# Mutations in a minibinder against a Sutcliffiella GrpB family protein

The binder covered a surface of the Sutcliffiella GrpB family protein formed by its N-terminal segment, several strands and loops, and neighbouring helices. Hydrophobic patches there lay among histidines and charged side chains.

Target sequence: MSRKMRVVDYDPTWSKLFHIEKKHLEEIMTDNVLAVHHIGSTAIPGIKAKPVIDILIEVHSLQKVDEMEIKLSNLGYVGKGENGIPDRRFFQKGGDNRTHHVHCYKKGNPEVKRHILFRDYLRTHLNRALEYSRLKEELSIKFFQDPHGYVEGKNEFVQMIDEKVNQLINSKRKREKD

Starting binder, 72 residues: MLSDLSPEELLRRIRRLARYLAGPDDRDAAARRELAALMEAYKNNPDASPEDNAEYEAIMEEFWEKVLDSPF

A model of the two together, with the target as the first chain:
Amino acid sequence: MSRKMRVVDYDPTWSKLFHIEKKHLEEIMTDNVLAVHHIGSTAIPGIKAKPVIDILIEVHSLQKVDEMEIKLSNLGYVGKGENGIPDRRFFQKGGDNRTHHVHCYKKGNPEVKRHILFRDYLRTHLNRALEYSRLKEELSIKFFQDPHGYVEGKNEFVQMIDEKVNQLINSKRKREKD
Amino acid sequence: MLSDLSPEELLRRIRRLARYLAGPDDRDAAARRELAALMEAYKNNPDASPEDNAEYEAIMEEFWEKVLDSPF
């Protein structure tokens, strides 16, 4: 395998790197941008993460994102189209020494809220975030050359967090109706 | 009977499921179990050629790349 799962200690400069890149991306995409979010493990202070800045951009039009491919290339991004997720545009920067991922979704796509709520839950539940960080390290060792085993173990945790997020949303709705 | 499938047919099914699980359906437990069974059957298939093994490694590398590209 050419790329390996490498996790490093949290680096507080990741937030600054996100904001630098956000500004560049907004300048290129202009009025097509609705919101730019820092997502993924580098957006969760205090946990280990692979050192790749994941950026989620809500846009008005995916077609306008496609028209920006050359300008994004001038920033070092390589477009991968949907890269397996329908109604997404995925861009990567840094090649095998990956530095940034950009995920573009049209506003209202449910993946936007899923990523934001997952991040926000772990930002406010540090013990769960540290558990996630440790789990990913343990899985990368145990399943060194087995991506299926790695994903199987990780997705159990991700699903559990998604369920806890849904429980919080449902509890707030029930209290508001009372 | 997975043991009756050729290495080529096993690889075709493995590739399809690995690509499916790298997408939004990554939480499909039945598909994950099916992929595990196919990978085991491939590993135990005595007819796999060096070309088949190279294709298997390429499928796993593509799968690993998608795992590394995930923000989760």
């Amino acid at each position: 395998m050419s790329r390996k799962m490498r996790v490093v200690d949290y680096d507080p400069t990741w937030s600054k790197l996100f904001h630098i890149e956000k500004k560049h991306l907004e300048e290129i995409m202009t009025d097509n941008v609705l919101a730019v979010h820092h997502i993924g493990s580098t957006a969760i202070p205090g946990i280990k993460a692979k050192p790749v800045i994941d950026i989620l951009i809500e846009v008005h039009s995916l077609q306008k994102v496609d028209e920006m491919e050359i300008k994004l290339s001038n920033l070092g991004y390589v477009g991968k189209g949907e890269n397996g997720i329908p109604d997404r545009r995925f861009f990567q920067k840094g090649g095998d020494n990956r530095t940034h991922h950009v995920h573009c979704y049209k506003k209202g796509n449910p993946e936007v809220k899923r990523h934001i709520l997952f991040r926000d839950y772990l930002r406010t539940h540090l013990n769960r975030a540290l558990e996630y960080s440790r789990l990913k390290e343990e899985l990368s060792i145990k399943f060194f050359q087995d991506p299926h085993g790695y994903v199987e173990g990780k997705n159990e945790f991700v699903q559990m967090i998604d369920e806890k997020v849904n429980q919080l949303i449902n509890s707030k709705r029930k209290r508001e109706k009372d | 009977m997975l043991s009756d499938l050729s290495p080529e047919e096993l690889l075709r099914r493995i590739r399809r499921l690995a690509r499916y699980l790298a997408g939004p359906d990554d939480r499909d437990a039945a598909a994950r179990r099916e992929l595990a069974a196919l990978m085991e059957a491939y590993k135990n298939n005595p007819d796999a050629s060096p070309e088949d093994n190279a294709e298997y490694e390429a499928i796993m590398e593509e799968f690993w790349e998608k795992v590394l590209d995930s923000p989760f």

The binder's second helix met target His148 and Glu152. Its third helix placed Trp64 against target Met5, Pro147 and Tyr150, and Asp69 beside target Arg3 and Arg98. Its last two residues, Pro71 and Phe72, lay against target His115 and nearby side chains.

All structures and effects on binding were computed, not measured. Each variant carried mutations in the binder and was compared with the current lead, initially the starting design.

## 1. Asp26Gly and Phe63Met

This pair gave a predicted gain and became the current lead. Met63 packed against target Pro147 and His148, as phenylalanine had, while Gly26 gave up a backbone hydrogen bond to target Asn155. Flexible methionine may have fitted the patch more easily, but the two effects were not separated.

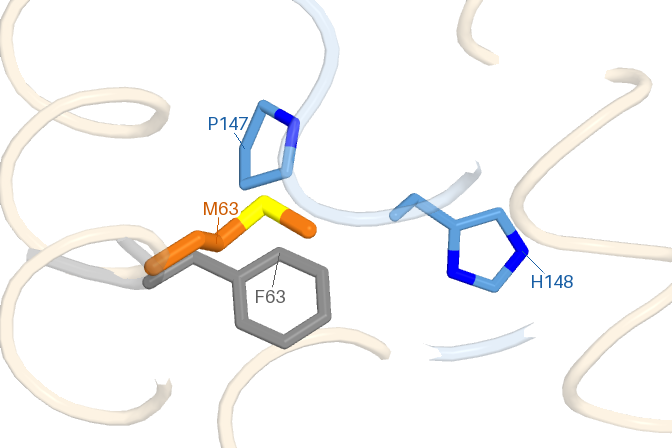
Phe63Met beside target Pro147 and His148, with the old side chain gray, the new one orange and target residues blue. These views use one predicted model apiece and draw its polar contacts as dashes; the text follows the consensus of the predictions, so the two can differ.

## 2. Leu35Val and Pro71Gln

A large predicted loss followed, and the lead was kept. The variant could not be placed reliably on the target. In the lead, Leu35 had rested on target His148, and Pro71 on target Ile39, Asp54, His103 and His115. Shortening the leucine or replacing the compact, rigid proline could each have disturbed the fit.

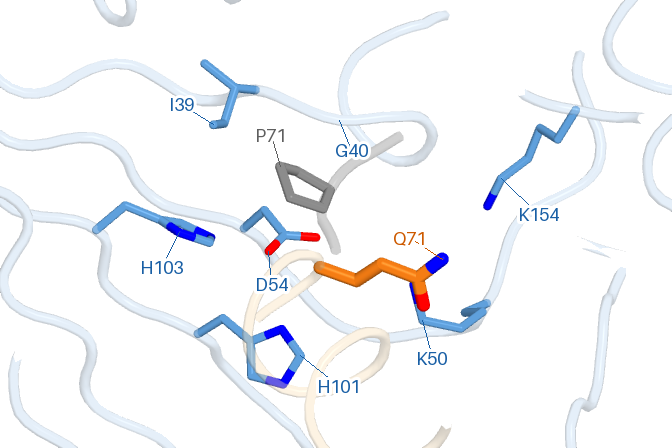
Pro71Gln, laid onto the earlier design's pose, near target Ile39, Asp54 and His103.

## 3. Arg27Asn, Met60Leu and Lys66Gln

Predicted binding was essentially unchanged, so the lead stayed. Asn27 removed a positive charge near target Arg114 and hydrogen-bonded to target Gln159. Leu60 preserved packing on target Pro147, but Gln66 lacked the lysine's hydrogen bonds to target Asn83. These changes may have cancelled, or each may have mattered little.

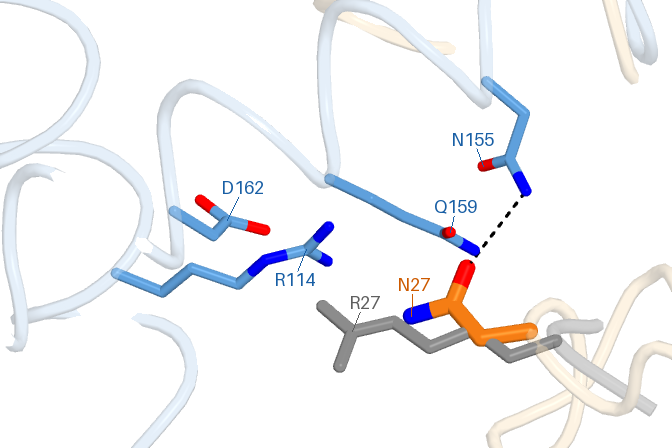
Arg27Asn near target Arg114, Asn155, Gln159 and Asp162.

## 4. Met63Phe and Lys66Gln

The variant showed a predicted loss and was dropped. The restored phenylalanine reached target Val151 as well as Pro147 and His148, while Gln66 again only grazed target Asn83. Binder Arg32 lost its packing on target His148 and its salt bridge to Glu152. Together with variant 1, this suggested that methionine suited position 63 better, although neither comparison isolated it.

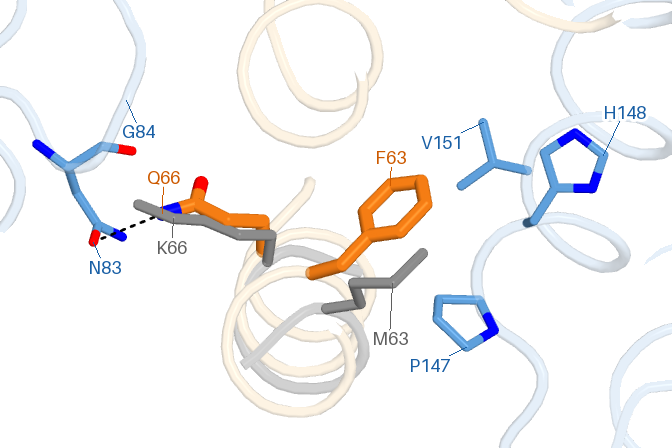
Met63Phe and Lys66Gln with target Asn83, Gly84, Pro147, His148 and Val151.

## 5. Asp25Glu, Ala36Gly and Phe72Tyr

These mutations produced a predicted gain, and all were carried forward. Tyr72 retained the ring's packing against target Arg114, His115, Phe118 and Val158 and added hydrogen bonds to the first two. A hydroxyl plausibly suited this partly polar site. Positions 25 and 36 made little contact before or after, making tyrosine the likeliest contributor, though it was not tested alone.

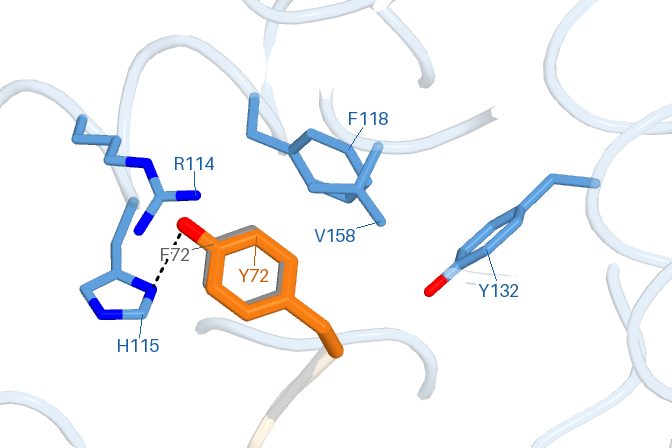
Phe72Tyr among target Arg114, His115, Phe118, Tyr132 and Val158.

## 6. Met39Glu, Lys66Gly and Asp69Ser

The predicted loss was large, and the lead stood. Glu39 replaced packing on target His148 with a negative charge near target Asp146. Gly66 lost the hydrogen bonds to target Asn83. Ser69 still touched target Phe90 but lacked the aspartate's salt bridges to Arg3 and Arg98 and its hydrogen bond to Asn83. Poorer charge matching at both sites probably contributed.

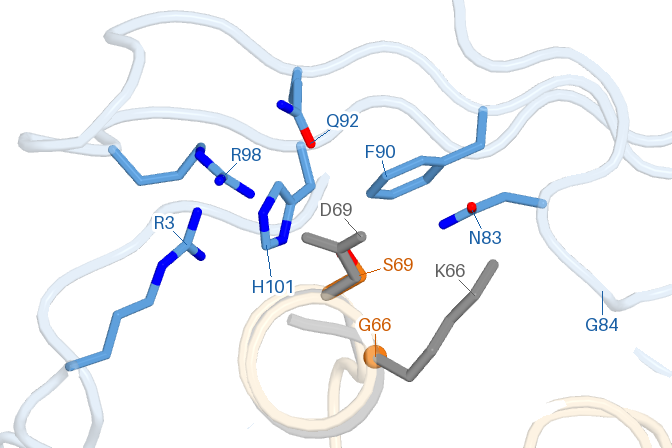
Asp69Ser and Lys66Gly near target Arg3, Asn83, Phe90 and Arg98.

## 7. Ala22Phe, Arg27Met and Met60His

This set was discarded after a predicted loss. Phe22 reached target Val151, while binder Val67 lost contact with that residue, suggesting competition for one patch. Met27 removed the like charge near target Arg114 but made only glancing contacts. His60 still met target Pro147, though its polar ring may have suited that surface less than methionine.

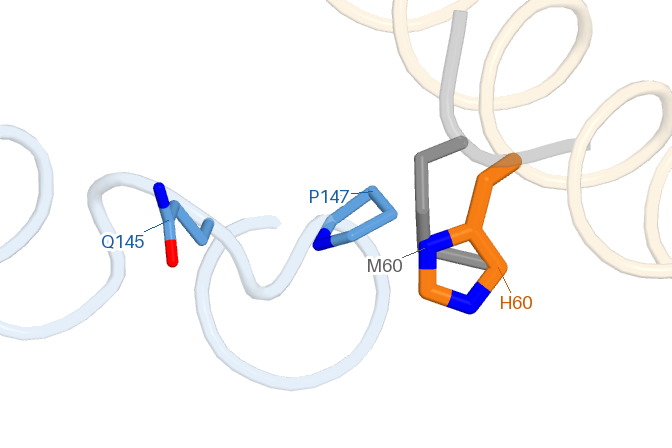
Met60His beside target Gln145 and Pro147.

## 8. Ala22Ser, Leu35Ile, Glu65Pro and Leu68Met

Here the outcome was a large predicted loss, leaving the lead in place. No dependable binding arrangement emerged. Glu65 had formed salt bridges with target Arg3 and Arg98; proline removed that charge and probably distorted the third helix. The other mutations could also have contributed, since Leu35 had contacted target His148 and Leu68 the target's N-terminal segment.

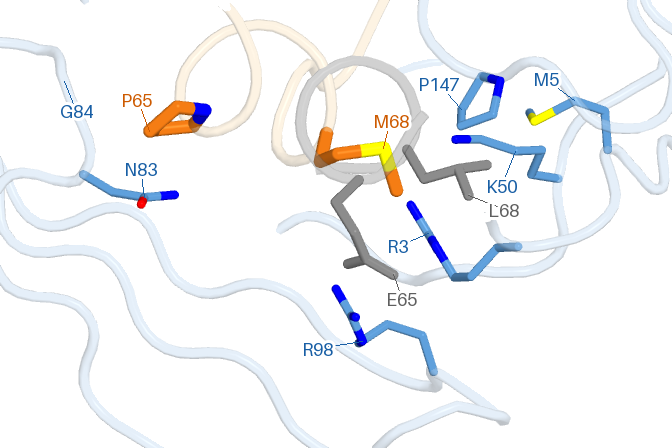
Leu68Met and Glu65Pro near target Arg3, Met5, Lys50 and Arg98.

## 9. Pro24Ile, Lys66Phe, Val67Ile and Leu68Gln

A predicted gain made this variant the current lead. The larger Ile67 added target Pro147 to the valine's contacts with Tyr150 and Val151. Phe66 exchanged hydrogen bonds to target Asn83 for packing on Gly84. Gln68 lost the leucine's packing but kept its backbone hydrogen bond to target Lys50.

Ile24 gave up contact with target Pro86, while nearby binder residues 23, 25 and 27 gained polar bonds to target Gly84, Asn155 and Glu111, respectively. Removing the proline may have let this stretch settle differently, but no single mutation could be credited.

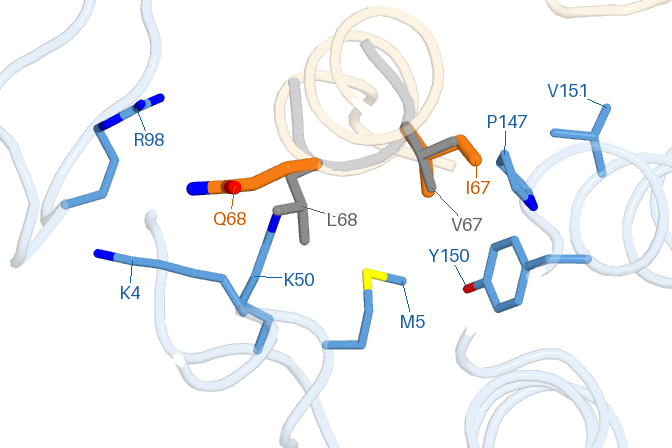
Leu68Gln and Val67Ile with target Met5, Lys50, Pro147, Tyr150 and Val151.

## 10. Glu25His and Tyr72Met

The pair incurred a large predicted loss and was not retained. His25 still touched target Ile85 but lost the backbone hydrogen bond to Asn155. Met72 contacted target His115, Phe118 and Val158, like the tyrosine, and added a backbone hydrogen bond to Tyr132. These modest differences did not explain the size of the loss, although a flat ring may have filled the site better.

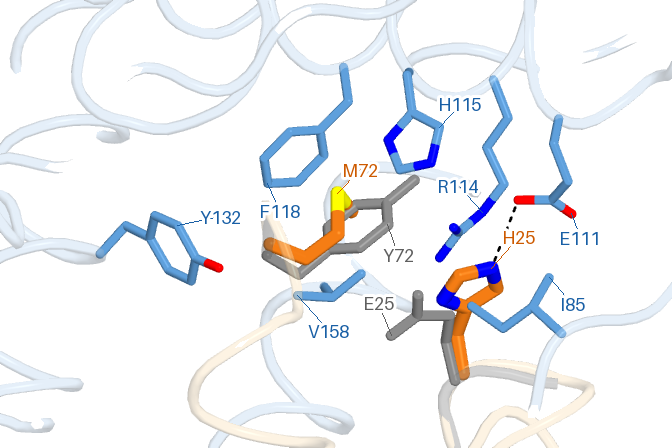
Tyr72Met and Glu25His near target Ile85, His115, Phe118 and Val158.

## 11. Ala18Val and Met60Leu

Both mutations entered the lead with a predicted gain. Position 18 had no stable target contact in either form, and Leu60 packed on target Pro147 as methionine had. Elsewhere, binder Gly26 and Arg32 gained hydrogen bonds to target Asn155 and Gln159, respectively. Leu60 had also appeared in the neutral variant 3, so the benefit may have been indirect or dependent on its surroundings.

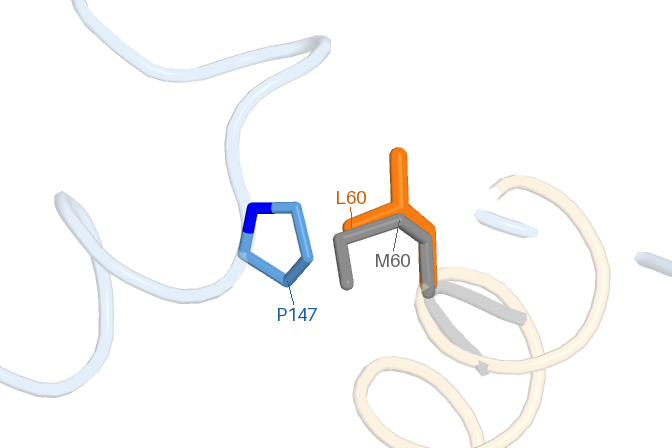
Met60Leu against target Pro147.

## 12. Gly26Ser, Arg27Tyr and Met63Arg

This combination led to a large predicted loss, and the lead was unchanged. The modelled placement was too uncertain to assign contacts. Tyr27 could not keep the arginine's salt bridge to target Glu111, and Ser26 may have constrained the loop that bonded to target Asn155. Arg63 introduced a charge where methionine had covered target Pro147 and His148, probably an unfavourable exchange.

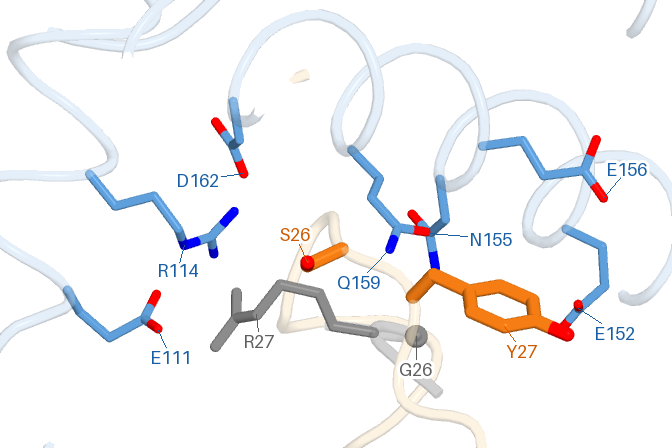
Arg27Tyr and Gly26Ser near target Glu111, Arg114, Asn155 and Gln159.

## 13. Ala22Arg, Ile67Tyr and Pro71Met

The variant was set aside with a large predicted loss. Arg22 added hydrogen bonds to target Asn83, and Met71 added target Tyr105 to the proline's contacts. However, Tyr67 lost packing on target Tyr150, and binder Glu25 came near the like-charged target Glu111. The extra contacts may not have compensated for excess bulk at 67 or lost rigidity at 71.

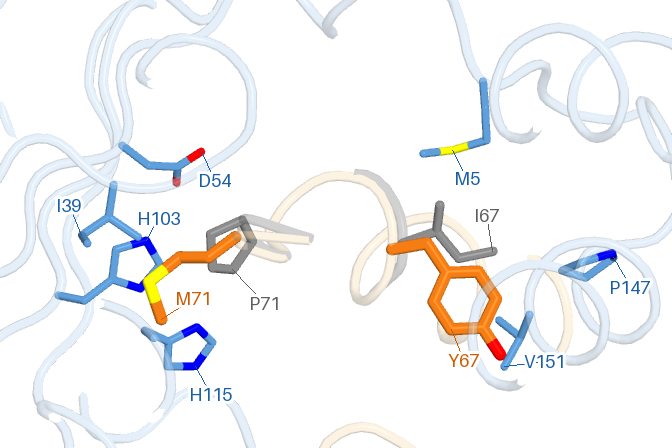
Pro71Met and Ile67Tyr with target Met5, Ile39, His103, His115, Pro147 and Val151.

## 14. Met39Phe and Asp69Glu

A predicted loss kept these mutations out of the lead. Phe39 still packed on target His148, but nearby binder Gly36 lost its backbone hydrogen bond to that histidine. Glu69 retained contacts with target Asn83 and Phe90 and reached His101, yet no longer paired with Arg98. Side-chain length therefore seemed to matter at 69 even when charge was conserved.

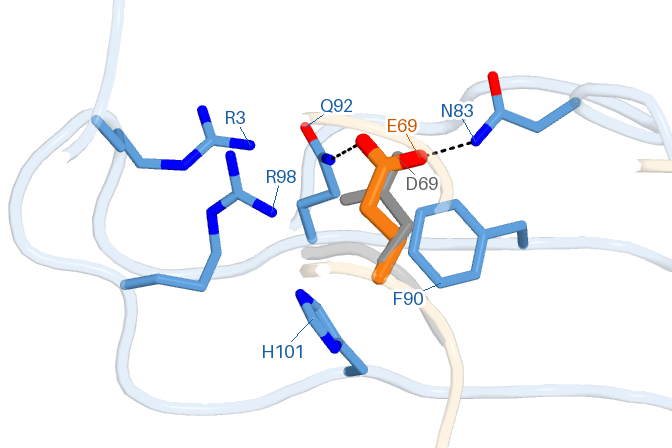
Asp69Glu near target Asn83, Phe90, Arg98 and His101.

## 15. Asp28Thr and Asp69Trp

The result was a large predicted loss, and the lead was retained. Thr28 lost only a marginal contact with target Gln159. Trp69 packed against target Asn83, Phe90, Arg98 and His101 but could not form the aspartate's salt bridge. Binder Glu65 paired with target Arg98 instead, while binder Arg27 lost its salt bridge to target Glu111. Broader packing apparently did not replace a well-placed charge.

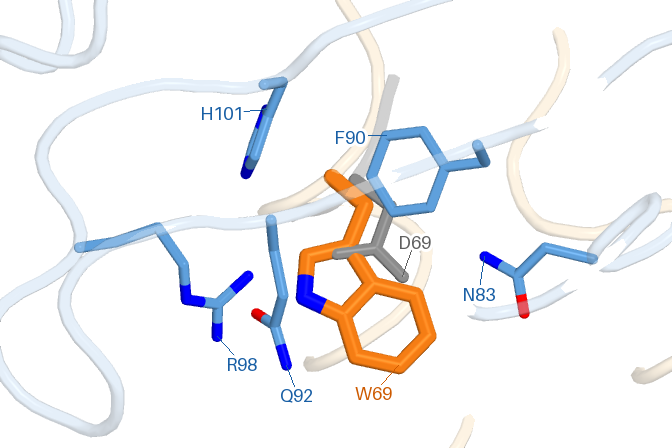
Asp69Trp among target Asn83, Phe90, Gln92, Arg98 and His101.

## The final design and the target's preferences

Variant 11 was the best overall, combining the mutations of variants 1, 5, 9 and 11. It showed a large predicted gain over the start, with a confidently modelled interface.

Final binder: MLSDLSPEELLRRIRRLVRYLAGIEGRDAAARRELGALMEAYKNNPDASPEDNAEYEAILEEMWEFIQDSPY

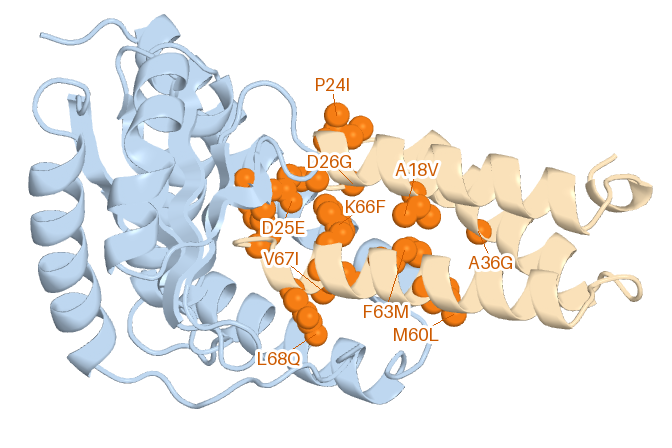
The final complex, with the target pale blue, the binder pale orange and side chains that differ from the start as orange spheres.

Because mutations were made in groups, preferences at single positions remained inferences. The predictions favoured hydrophobic cover of target Pro147, His148, Tyr150 and Val151, supplied by binder Leu35, Met39, Leu60, Met63 and Ile67 around Trp64, which was never varied. At the C-terminus, they favoured a short acid at 69 facing target Arg98, proline at 71, and an aromatic ring at 72, preferably tyrosine, against target His115, Phe118 and Val158. Polar support came from the binder backbone at 25 and 26 bonding to target Asn155, and from binder Arg27 and Arg32 pairing with target Glu111 and Glu152.

The predictions argued against an acid near target Asp146, a charge at binder position 63, proline within the third helix, branching next to the backbone at 35, and larger side chains at 67, 69 or 71, even when these reached additional target residues.